Our target is a bacterial acyl-CoA thioester hydrolase, an enzyme that cleaves acyl-CoA into a free acid and coenzyme A. The site is built mostly from loops, with some strand and a little helix, and it mixes nonpolar patches with charges of both signs.

Here is the target sequence, which may be one domain of the protein: MDEAKHKHIHRCTCRVLYGDTDAAGIVYNANYLRYFEIGRTELMREWVCSYRDIERMGIVLPVTECYTRFKAPAFYDDLLVIETTVSELKKLTCRFNYRICRHDPEAERLQLLVKGYSVHASVTREGKLTPLPVDIVEKLQSVLS

And here is the starting binder, an antibody Fv: VH: EVQLVESGGGLIQPGGSLRLSCAASGFTFSSYDMSWVRQAPGKGLEWVSVIYIRGATYYADSVKGRFTISRDNSKNTLYLQMSSLRAEDTAVYYCARGRRSSFNYWGQGTMVTVSS VL: DIQMTQSPFTLSASVGDRVTITCRASQSMYNAVNWYQQKPGKAPKLLIYAADTLRSGVPSRFSGSESGTDFTLTISSLQPEDFATYYCQQRDGALFTFGQGTKVEIK

A model of the two together, with the target as the first chain:
């Protein structure tokens, strides 16, 4: 066994906008799913290939399962750090895990706000289950955590 | 340094009206939610009202319909207009600066006494 | 109605004692419980926010923790300046609620 495996965590940032929040400045819960989408979209673009390129191959990756655990609210103008991993890869499905954190300069740390996951099926445009192309599977396997 | 200074307290008869002010300095006033919190003599803290950065206002049930929170960002001042005052409104009233879910700075309070 | 149940209401302790104060939220929506210290004749002072994060300048003998709907403030070794009343506080949507308070007194 070589050195301990390194976890492949993708990170991107997102500023909470007025449009994301209610009158008290709290992010509407549904917007966390949009932040998850930002995270997995940028992970795929950087480490695998863009979703647009996958679609051009005749394949779409609809969400089949989603989970969100809310630990603390995000507020207007927070700088969010979206941590995304590929946590599971099967013949016809893949799973992403998410951690949404706030950078808190006063505490000099990241605070976990929301965690969750999504499961995606690989389907044709007609809705039929189909495996991902081999080169995409190999790239996903190389970043599997 | 952040400072919050309450004023406008005093002795008032039941049914009377009073306006409290809170002068803020040492921070960008318009960037923070502001609250009033009160404490009856020998009792615990009771949140009274909040005004959020966007202007939305909320009140504890015990004061709803009788108290109005407002702010003037050009004067760095928070207000609490109290009307139809009752003996149970007797308390020290604190001005508090909100940060997300907490109150990170407080004034020293102003005393309101409602009695005949 | 979200209510916070704080216990004990009064606690007698000696300098050097480990002190534990518990606050129970009626619903576990968020890890947004905050802790305040208030000395007689003074305004409250924020000690801990987001359940377990010490505010800058607060001594490290103070700590916060959570387990389900139970939130705990601990003073690992009580000092003379720590005799005060402590409050927990939660945000519930746009509204706020304080616990009833715990007075820490000299034994």
């Amino acid at each position: 066994m070589d050195e301990a495996k390194h976890k492949h965590i993708h990170r991107c940032t997102c500023r909470v906008l007025y449009g994301d929040t209610d009158a008290a400045g709290i992010v509407y819960n549904a917007n966390y799913l949009r932040y998850f989408e930002i995270g997995r979209t940028e992970l795929m673009r950087e480490w695998v290939c863009s979703y647009r390129d996958i679609e051009r191959m005749g394949i779409v990756l609809p969400v089949t399962e989603c989970y969100t655990r809310f630990k603390a609210p995000a507020f207007y103008d927070d700088l969010l750090v979206i941590e995304t991993t590929v946590s599971e890869l099967k013949k016809l499905t893949c799973r992403f895990n998410y951690r949404i954190c706030r950078h808190d300069p006063e505490a000099e740390r990241l605070q976990l706000l929301v965690k969750g996951y999504s499961v995606h099926a690989s389907v044709t445009r007609e809705g039929k289950l189909t495996p991902l192309p081999v080169d995409i599977v190999e790239k996903l396997q190389s970043v599997l955590s | 340094e952040v400072q919050l200074v309450e004023s406008g307290g005093g002795l008032i008869q039941p049914g009377g009206s009073l306006r409290l002010s809170c002068a803020a300095s040492g921070f960008t006033f318009s960037s923070y939610d502001m609250s009033w919190v009160r404490q009856a003599p020998g009792k615990g803290l009771e949140w009274v009202s909040v005004i959020y950065i966007r202007g939305a206002t909320y009140y504890a049930d015990s004061v709803k319909g009788r108290f109005t929170i407002s702010r003037d960002n050009s004067k760095n001042t928070l207000y609490l207009q109290m009307s139809s005052l009752r003996a149970e409104d007797t308390a020290v009233y604190y001005c508090a600066r909100g940060r997300r879910s907490s109150f990170n700075y407080w004034g020293q309070g102003t005393m309101v006494t409602v009695s005949s | 109605d979200i209510q916070m149940t704080q216990s004990p209401f009064t606690l007698s302790a000696s300098v050097g004692d480990r002190v534990t104060i518990t606050c129970r939220a009626s619903q576990s929506m968020y890890n947004a419980v905050n802790w305040y210290q208030q000395k007689p004749g003074k305004a409250p002072k924020l000690l801990i926010y987001a359940a377990d994060t010490l505010r800058s300048g607060v001594p490290s003998r103070f700590s916060g923790s959570e387990s389900g709907t139970d939130f705990t403030l601990t003073i690992s070794s009580l000092q003379p300046e720590d005799f005060a009343t402590y409050y927990c506080q939660q945000r519930d949507g746009a509204l706020f609620t304080f616990g009833q308070g715990t007075k820490v007194e000299i034994k």

Numbering runs sequentially along each chain, without an antibody scheme. Every structure and binding effect here is a model prediction, so experiments might tell a different story. We compare each mutant with the best design so far, which we call the template.

At the outset, heavy-chain Arg54 hydrogen-bonds to the backbone of target Tyr18, Thr21 and Asp22, while heavy-chain Arg100 forms a salt bridge with target Asp78. Light-chain Arg91 hydrogen-bonds to the backbone of target Ala24, and light-chain Asp52 pairs with target Arg109.

## Edits in three loops

We begin with heavy-chain Ala56Asp and Arg100Tyr plus light-chain Tyr30Phe. The calculation is essentially indifferent, so the template stays.

Heavy-chain Tyr100 replaces the salt bridge to target Asp78 with a hydrogen bond, and removes a positive charge beside target Arg102. Heavy-chain Asp56 still rests against target Ala23, and light-chain Phe30 spreads along target Phe70 to Pro73. Elsewhere, heavy-chain Arg99 gains a salt bridge to target Asp104, while light-chain Arg91 loses touch with target Phe75. Gains and losses may simply cancel.

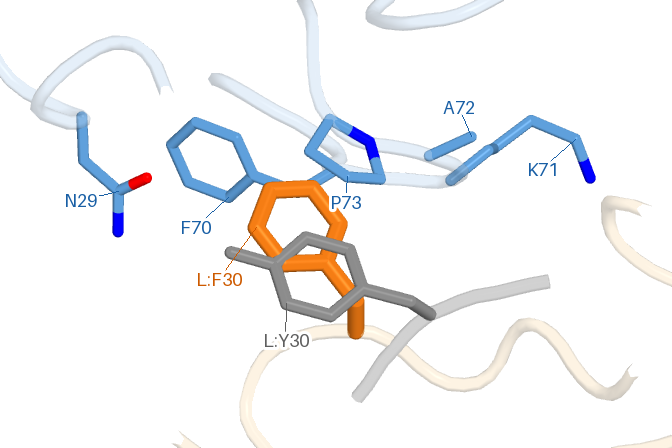
Light-chain Tyr30Phe beside target Phe70 to Pro73, with the old side chain in gray, the new one in orange and target residues in blue. Here and below, any dashes link polar atoms that lie close in one sampled model; some don't hold up in repeat predictions, and the text doesn't count them.

## Moving an arginine along CDR-H2

Heavy-chain Arg54Thr and Ala56Arg, with light-chain Ala50Ser, are strongly disfavored by the calculation.

The mutant has no reliable placement on the target, so we cannot read new contacts. Both replaced alanines made modest contacts, whereas heavy-chain Arg54 offered long reach and hydrogen-bond donors suited to backbone carbonyls. Its loss is a plausible cause, and an arginine two positions along does not rescue this combination.

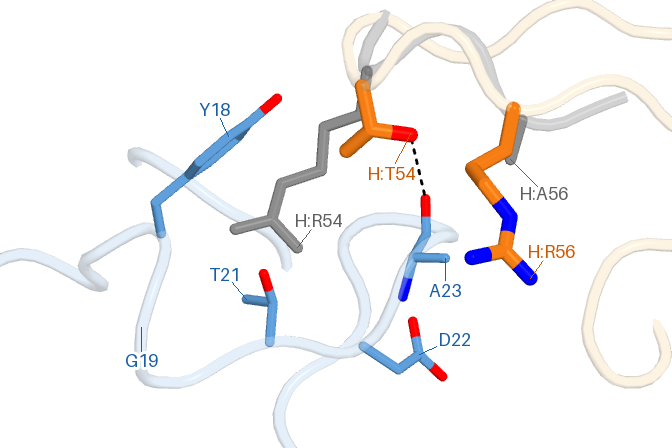
Heavy-chain Arg54Thr and Ala56Arg near target Tyr18, Thr21, Asp22 and Ala23.

## CDR-H2 together with CDR-L1

Next come heavy-chain Arg54Ile and light-chain Tyr30Val and Asn31Asp. The calculation disfavors them heavily.

Again the binding mode is uncertain. Isoleucine has no side-chain donors for the target backbone, and valine removes the ring that lay against target Ala72 and Pro73. Light-chain Asn31 only grazed target Lys71. With all three changed together, we cannot apportion the loss.

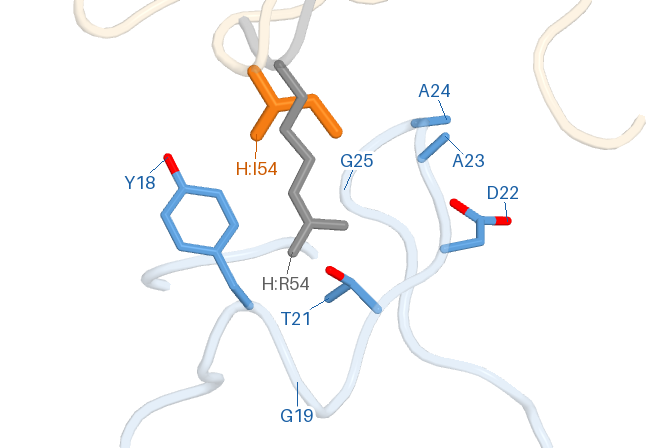
Heavy-chain Arg54Ile beside the target stretch from Tyr18 to Gly25.

## CDR-H2 together with CDR-L2

This mutant combines heavy-chain Tyr52Phe and Arg54Asn with light-chain Thr53Pro, and it is sharply disfavored.

No dependable complex emerges. Heavy-chain Tyr52 lay against target Ala24, and light-chain Thr53 brushed target Ala107 and Arg109. Asparagine can donate hydrogen bonds but lacks arginine's reach, and proline could distort its loop. All three mutants that have lost their placement lack heavy-chain Arg54, which is suggestive, though each carries other edits.

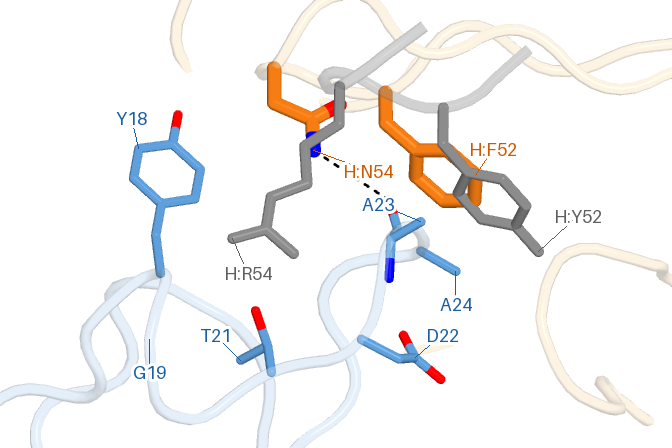
Heavy-chain Arg54Asn and Tyr52Phe near target Tyr18 and Thr21 to Ala24.

## An aspartate in CDR-L1

Light-chain Ala32Asp, on its own, is favored by the calculation and gives us a new template.

The alanine made no lasting contact. The aspartate meets target Ala72 and forms a backbone-to-backbone hydrogen bond with target Lys71, which light-chain Tyr30 now touches too. Notice that a backbone bond needs no carboxylate. We can infer that the edit helps the loop settle against the target, but we see no new salt bridge.

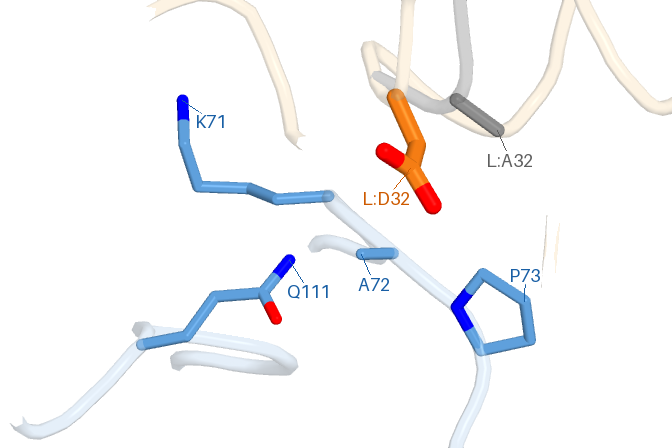
Light-chain Ala32Asp with target Lys71, Ala72, Pro73 and Gln111.

## A longer amide next door

Light-chain Asn31Gln makes no appreciable difference to the calculation, and we keep the asparagine.

Both residues hydrogen-bond through their backbone to the backbone of target Lys71. That interaction presumably cares little about an extra methylene in the side chain.

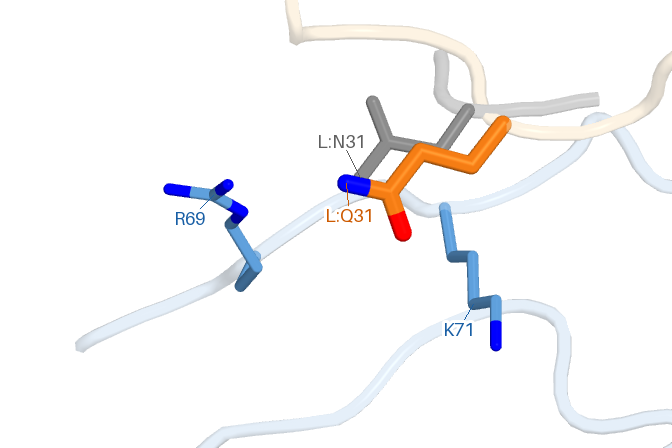
Light-chain Asn31Gln near target Arg69 and Lys71.

## More bulk in CDR-H2

The edit here is heavy-chain Ala56Leu. It is disfavored, so alanine remains.

Leucine turns a glancing contact with target Ala23 into a fuller one, which sounds helpful, and the contacts do not explain the loss. More contact does not automatically mean better predicted binding.

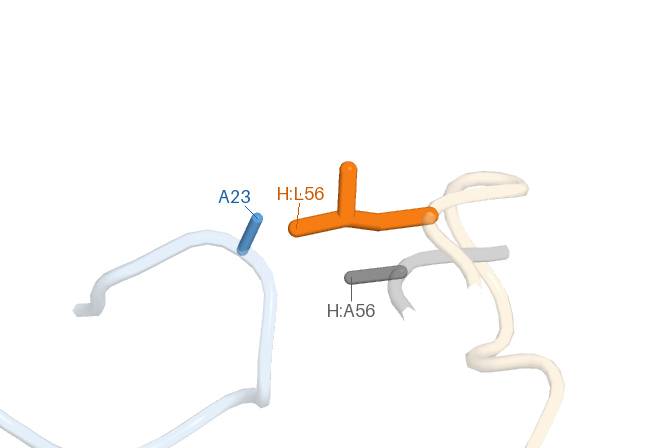
Heavy-chain Ala56Leu next to target Ala23.

## Removing a hydroxyl

Now we take heavy-chain Tyr52Phe alone. The calculation favors it, and it joins the template.

Either ring lies against target Ala24, a small nonpolar partner whose side chain has nothing to offer a hydroxyl. Neighboring heavy-chain Ile53 gains contact with target Tyr18 and Tyr76, although a few contacts fade elsewhere, including light-chain Asp32 with target Ala72. A more nonpolar fit may explain the gain. This same edit appeared in a sharply disfavored combination, so a group's result can hide a useful member.

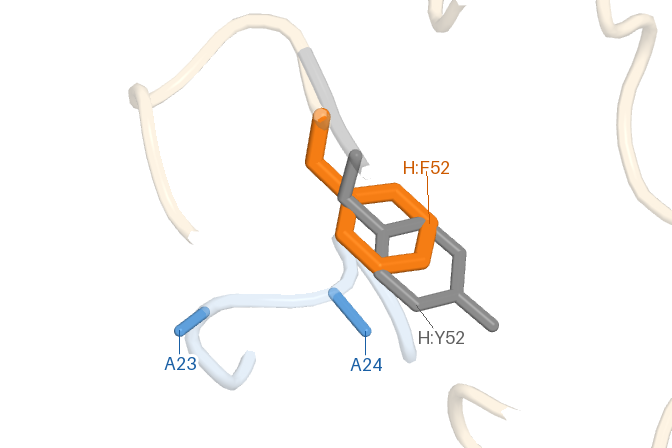
Heavy-chain Tyr52Phe beside target Ala23 and Ala24.

## A charge in CDR-L3

With light-chain Gly93Arg, the calculation comes out about even, and glycine stays.

Arginine, like glycine, only skims target Ile26 and finds no charged partner. Farther away, heavy-chain Arg100 gains a salt bridge to target Asp104, while light-chain Thr53 loses a hydrogen bond to target Arg109. The edited position appears peripheral.

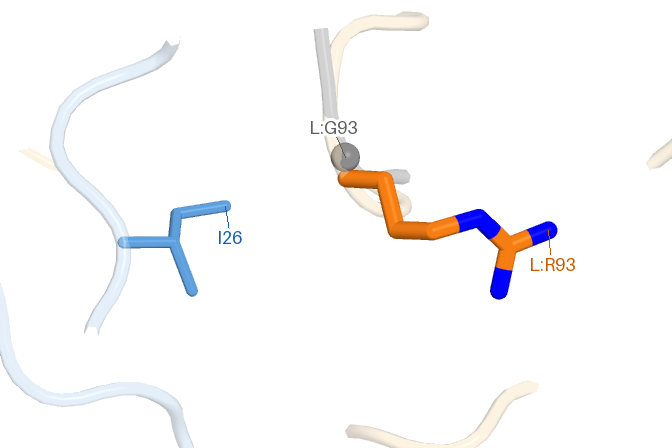
Light-chain Gly93Arg near target Ile26.

## A smaller side chain in CDR-L1

Light-chain Tyr30Val, tested alone, is neither favored nor disfavored. The template keeps its tyrosine.

The ring covered target Lys71, Ala72 and Pro73, whereas valine just reaches the lysine. Those contacts evidently contribute less than their extent suggests. This also makes valine a less likely culprit in the earlier combination with heavy-chain Arg54Ile, although the template has since changed.

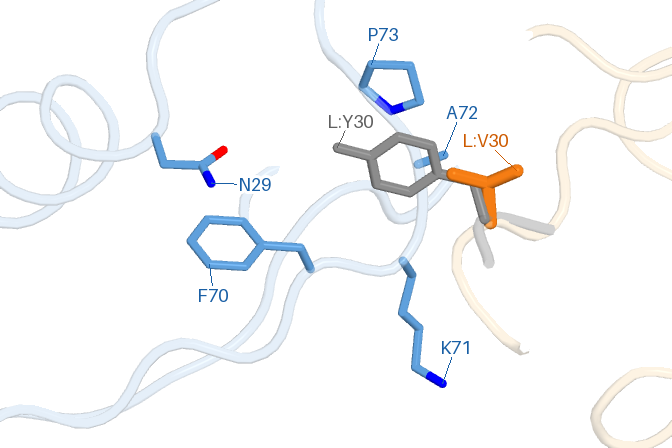
Light-chain Tyr30Val alongside target Asn29 and Phe70 to Pro73.

## Rearranging heavy-chain charges

Heavy-chain Phe52Glu, Arg100Gln and Ser101Arg are disfavored by a wide margin, and none is kept.

The mutant cannot be placed with confidence, so we reason from the template. Glutamate would bring a charge to nonpolar target Ala24. Glutamine cannot form the salt bridge to target Asp78, and the new arginine replaces a small residue near target Pro73 and Phe75. Any of these could hurt, though the tyrosine we saw at heavy-chain position 100 shows that losing that salt bridge can be tolerated.

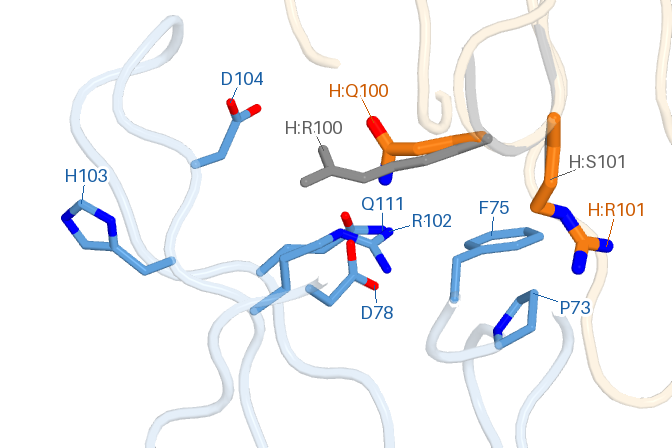
Heavy-chain Arg100Gln and Ser101Arg, laid onto the template's pose, near target Pro73, Phe75, Asp78 and Arg102.

## Larger side chains and a lysine

We now combine heavy-chain Ser101Thr with light-chain Met29Lys and Thr53Tyr. This set is favored by the calculation, and all three enter the template.

Light-chain Thr53 had a hydrogen bond to target Arg109. The tyrosine lies across target Ala107, Arg109 and Gln111 and hydrogen-bonds to the backbone of target Leu110. Heavy-chain Thr101, with its extra methyl, firms up a faint contact with target Pro73 and Phe75. Light-chain Lys29 comes just within reach of target Arg69 and Phe70.

Heavy-chain Arg99 and Arg100 also gain salt bridges to target Asp104, which loses its hydrogen bond to light-chain Tyr49. This mutant alone cannot tell us which edit deserves the credit.

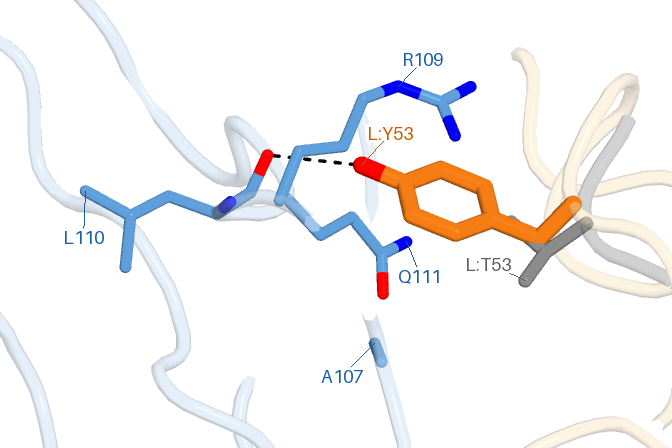
Light-chain Thr53Tyr with target Ala107, Arg109, Leu110 and Gln111.

## An amide in CDR-L2

The calculation disfavors light-chain Tyr53Asn, so the tyrosine stays.

Asparagine keeps neither the broad contact nor the hydrogen bond to target Leu110. Because this is a single edit, it shows that tyrosine matters in this template, probably by combining reach, a flat surface and a polar tip.

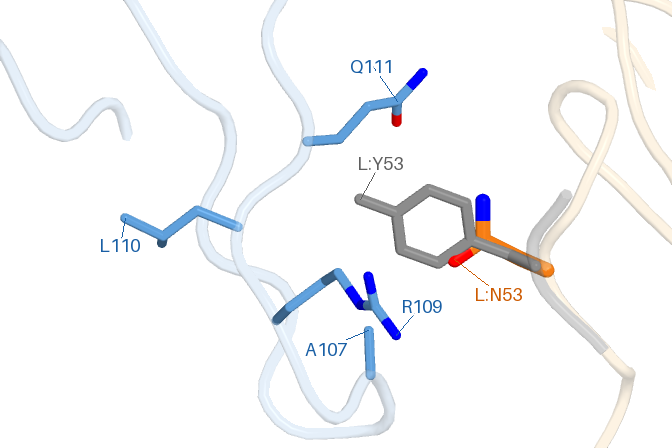
Light-chain Tyr53Asn near target Ala107, Arg109, Leu110 and Gln111.

## Nonpolar replacements in both chains

Heavy-chain Arg54Phe with light-chain Lys29Met and Tyr53Ile is disfavored, leaving the template unchanged.

Heavy-chain Phe54 nestles against target Tyr18 and Tyr76 but gives up the arginine's hydrogen bonds. Light-chain Met29 meets target Phe70, while light-chain Ile53 makes no persistent contact. The complex can therefore still be modelled without heavy-chain Arg54, but the added nonpolar contacts apparently fail to repay the combined losses.

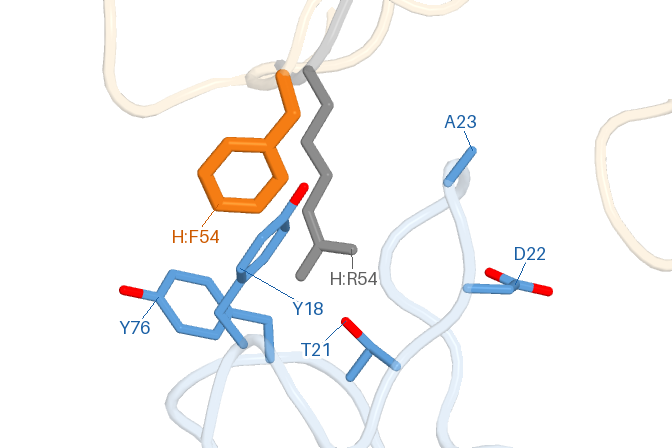
Heavy-chain Arg54Phe among target Tyr18, Thr21, Asp22, Ala23 and Tyr76.

## What this target wants

The best design carries heavy-chain Tyr52Phe and Ser101Thr, and light-chain Met29Lys, Ala32Asp and Thr53Tyr. The calculation strongly favors it over the start and is confident about its interface.

Here is its sequence: VH: EVQLVESGGGLIQPGGSLRLSCAASGFTFSSYDMSWVRQAPGKGLEWVSVIFIRGATYYADSVKGRFTISRDNSKNTLYLQMSSLRAEDTAVYYCARGRRTSFNYWGQGTMVTVSS VL: DIQMTQSPFTLSASVGDRVTITCRASQSKYNDVNWYQQKPGKAPKLLIYAADYLRSGVPSRFSGSESGTDFTLTISSLQPEDFATYYCQQRDGALFTFGQGTKVEIK

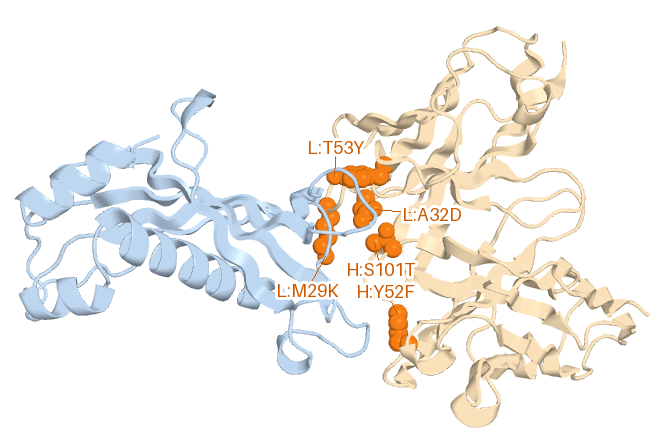
The final complex, with the target in pale blue, the binder in pale orange and side chains that differ from the start as orange spheres.

On the heavy chain, the predictions favor arginine at 54 to bond with the target backbone around Tyr18 to Asp22, though it was never replaced alone. They favor phenylalanine at 52 against target Ala24. The best design also has arginines at 99 and 100 facing the target's aspartates, and threonine at 101 against target Pro73 and Phe75.

On the light chain, they favor aspartate at 32, in a loop that meets the backbone of target Lys71, and tyrosine at 53 beside target Ala107 to Gln111. Light-chain Asp52 and Arg91 keep their polar contacts but were never varied, while light-chain positions 30, 31 and 93 tolerate the single edits tried.

The predictions advise against leucine at heavy-chain 56, against giving up the ring at light-chain 53 and, more tentatively, against replacing heavy-chain Arg54 or placing new charges beside the target's nonpolar patches.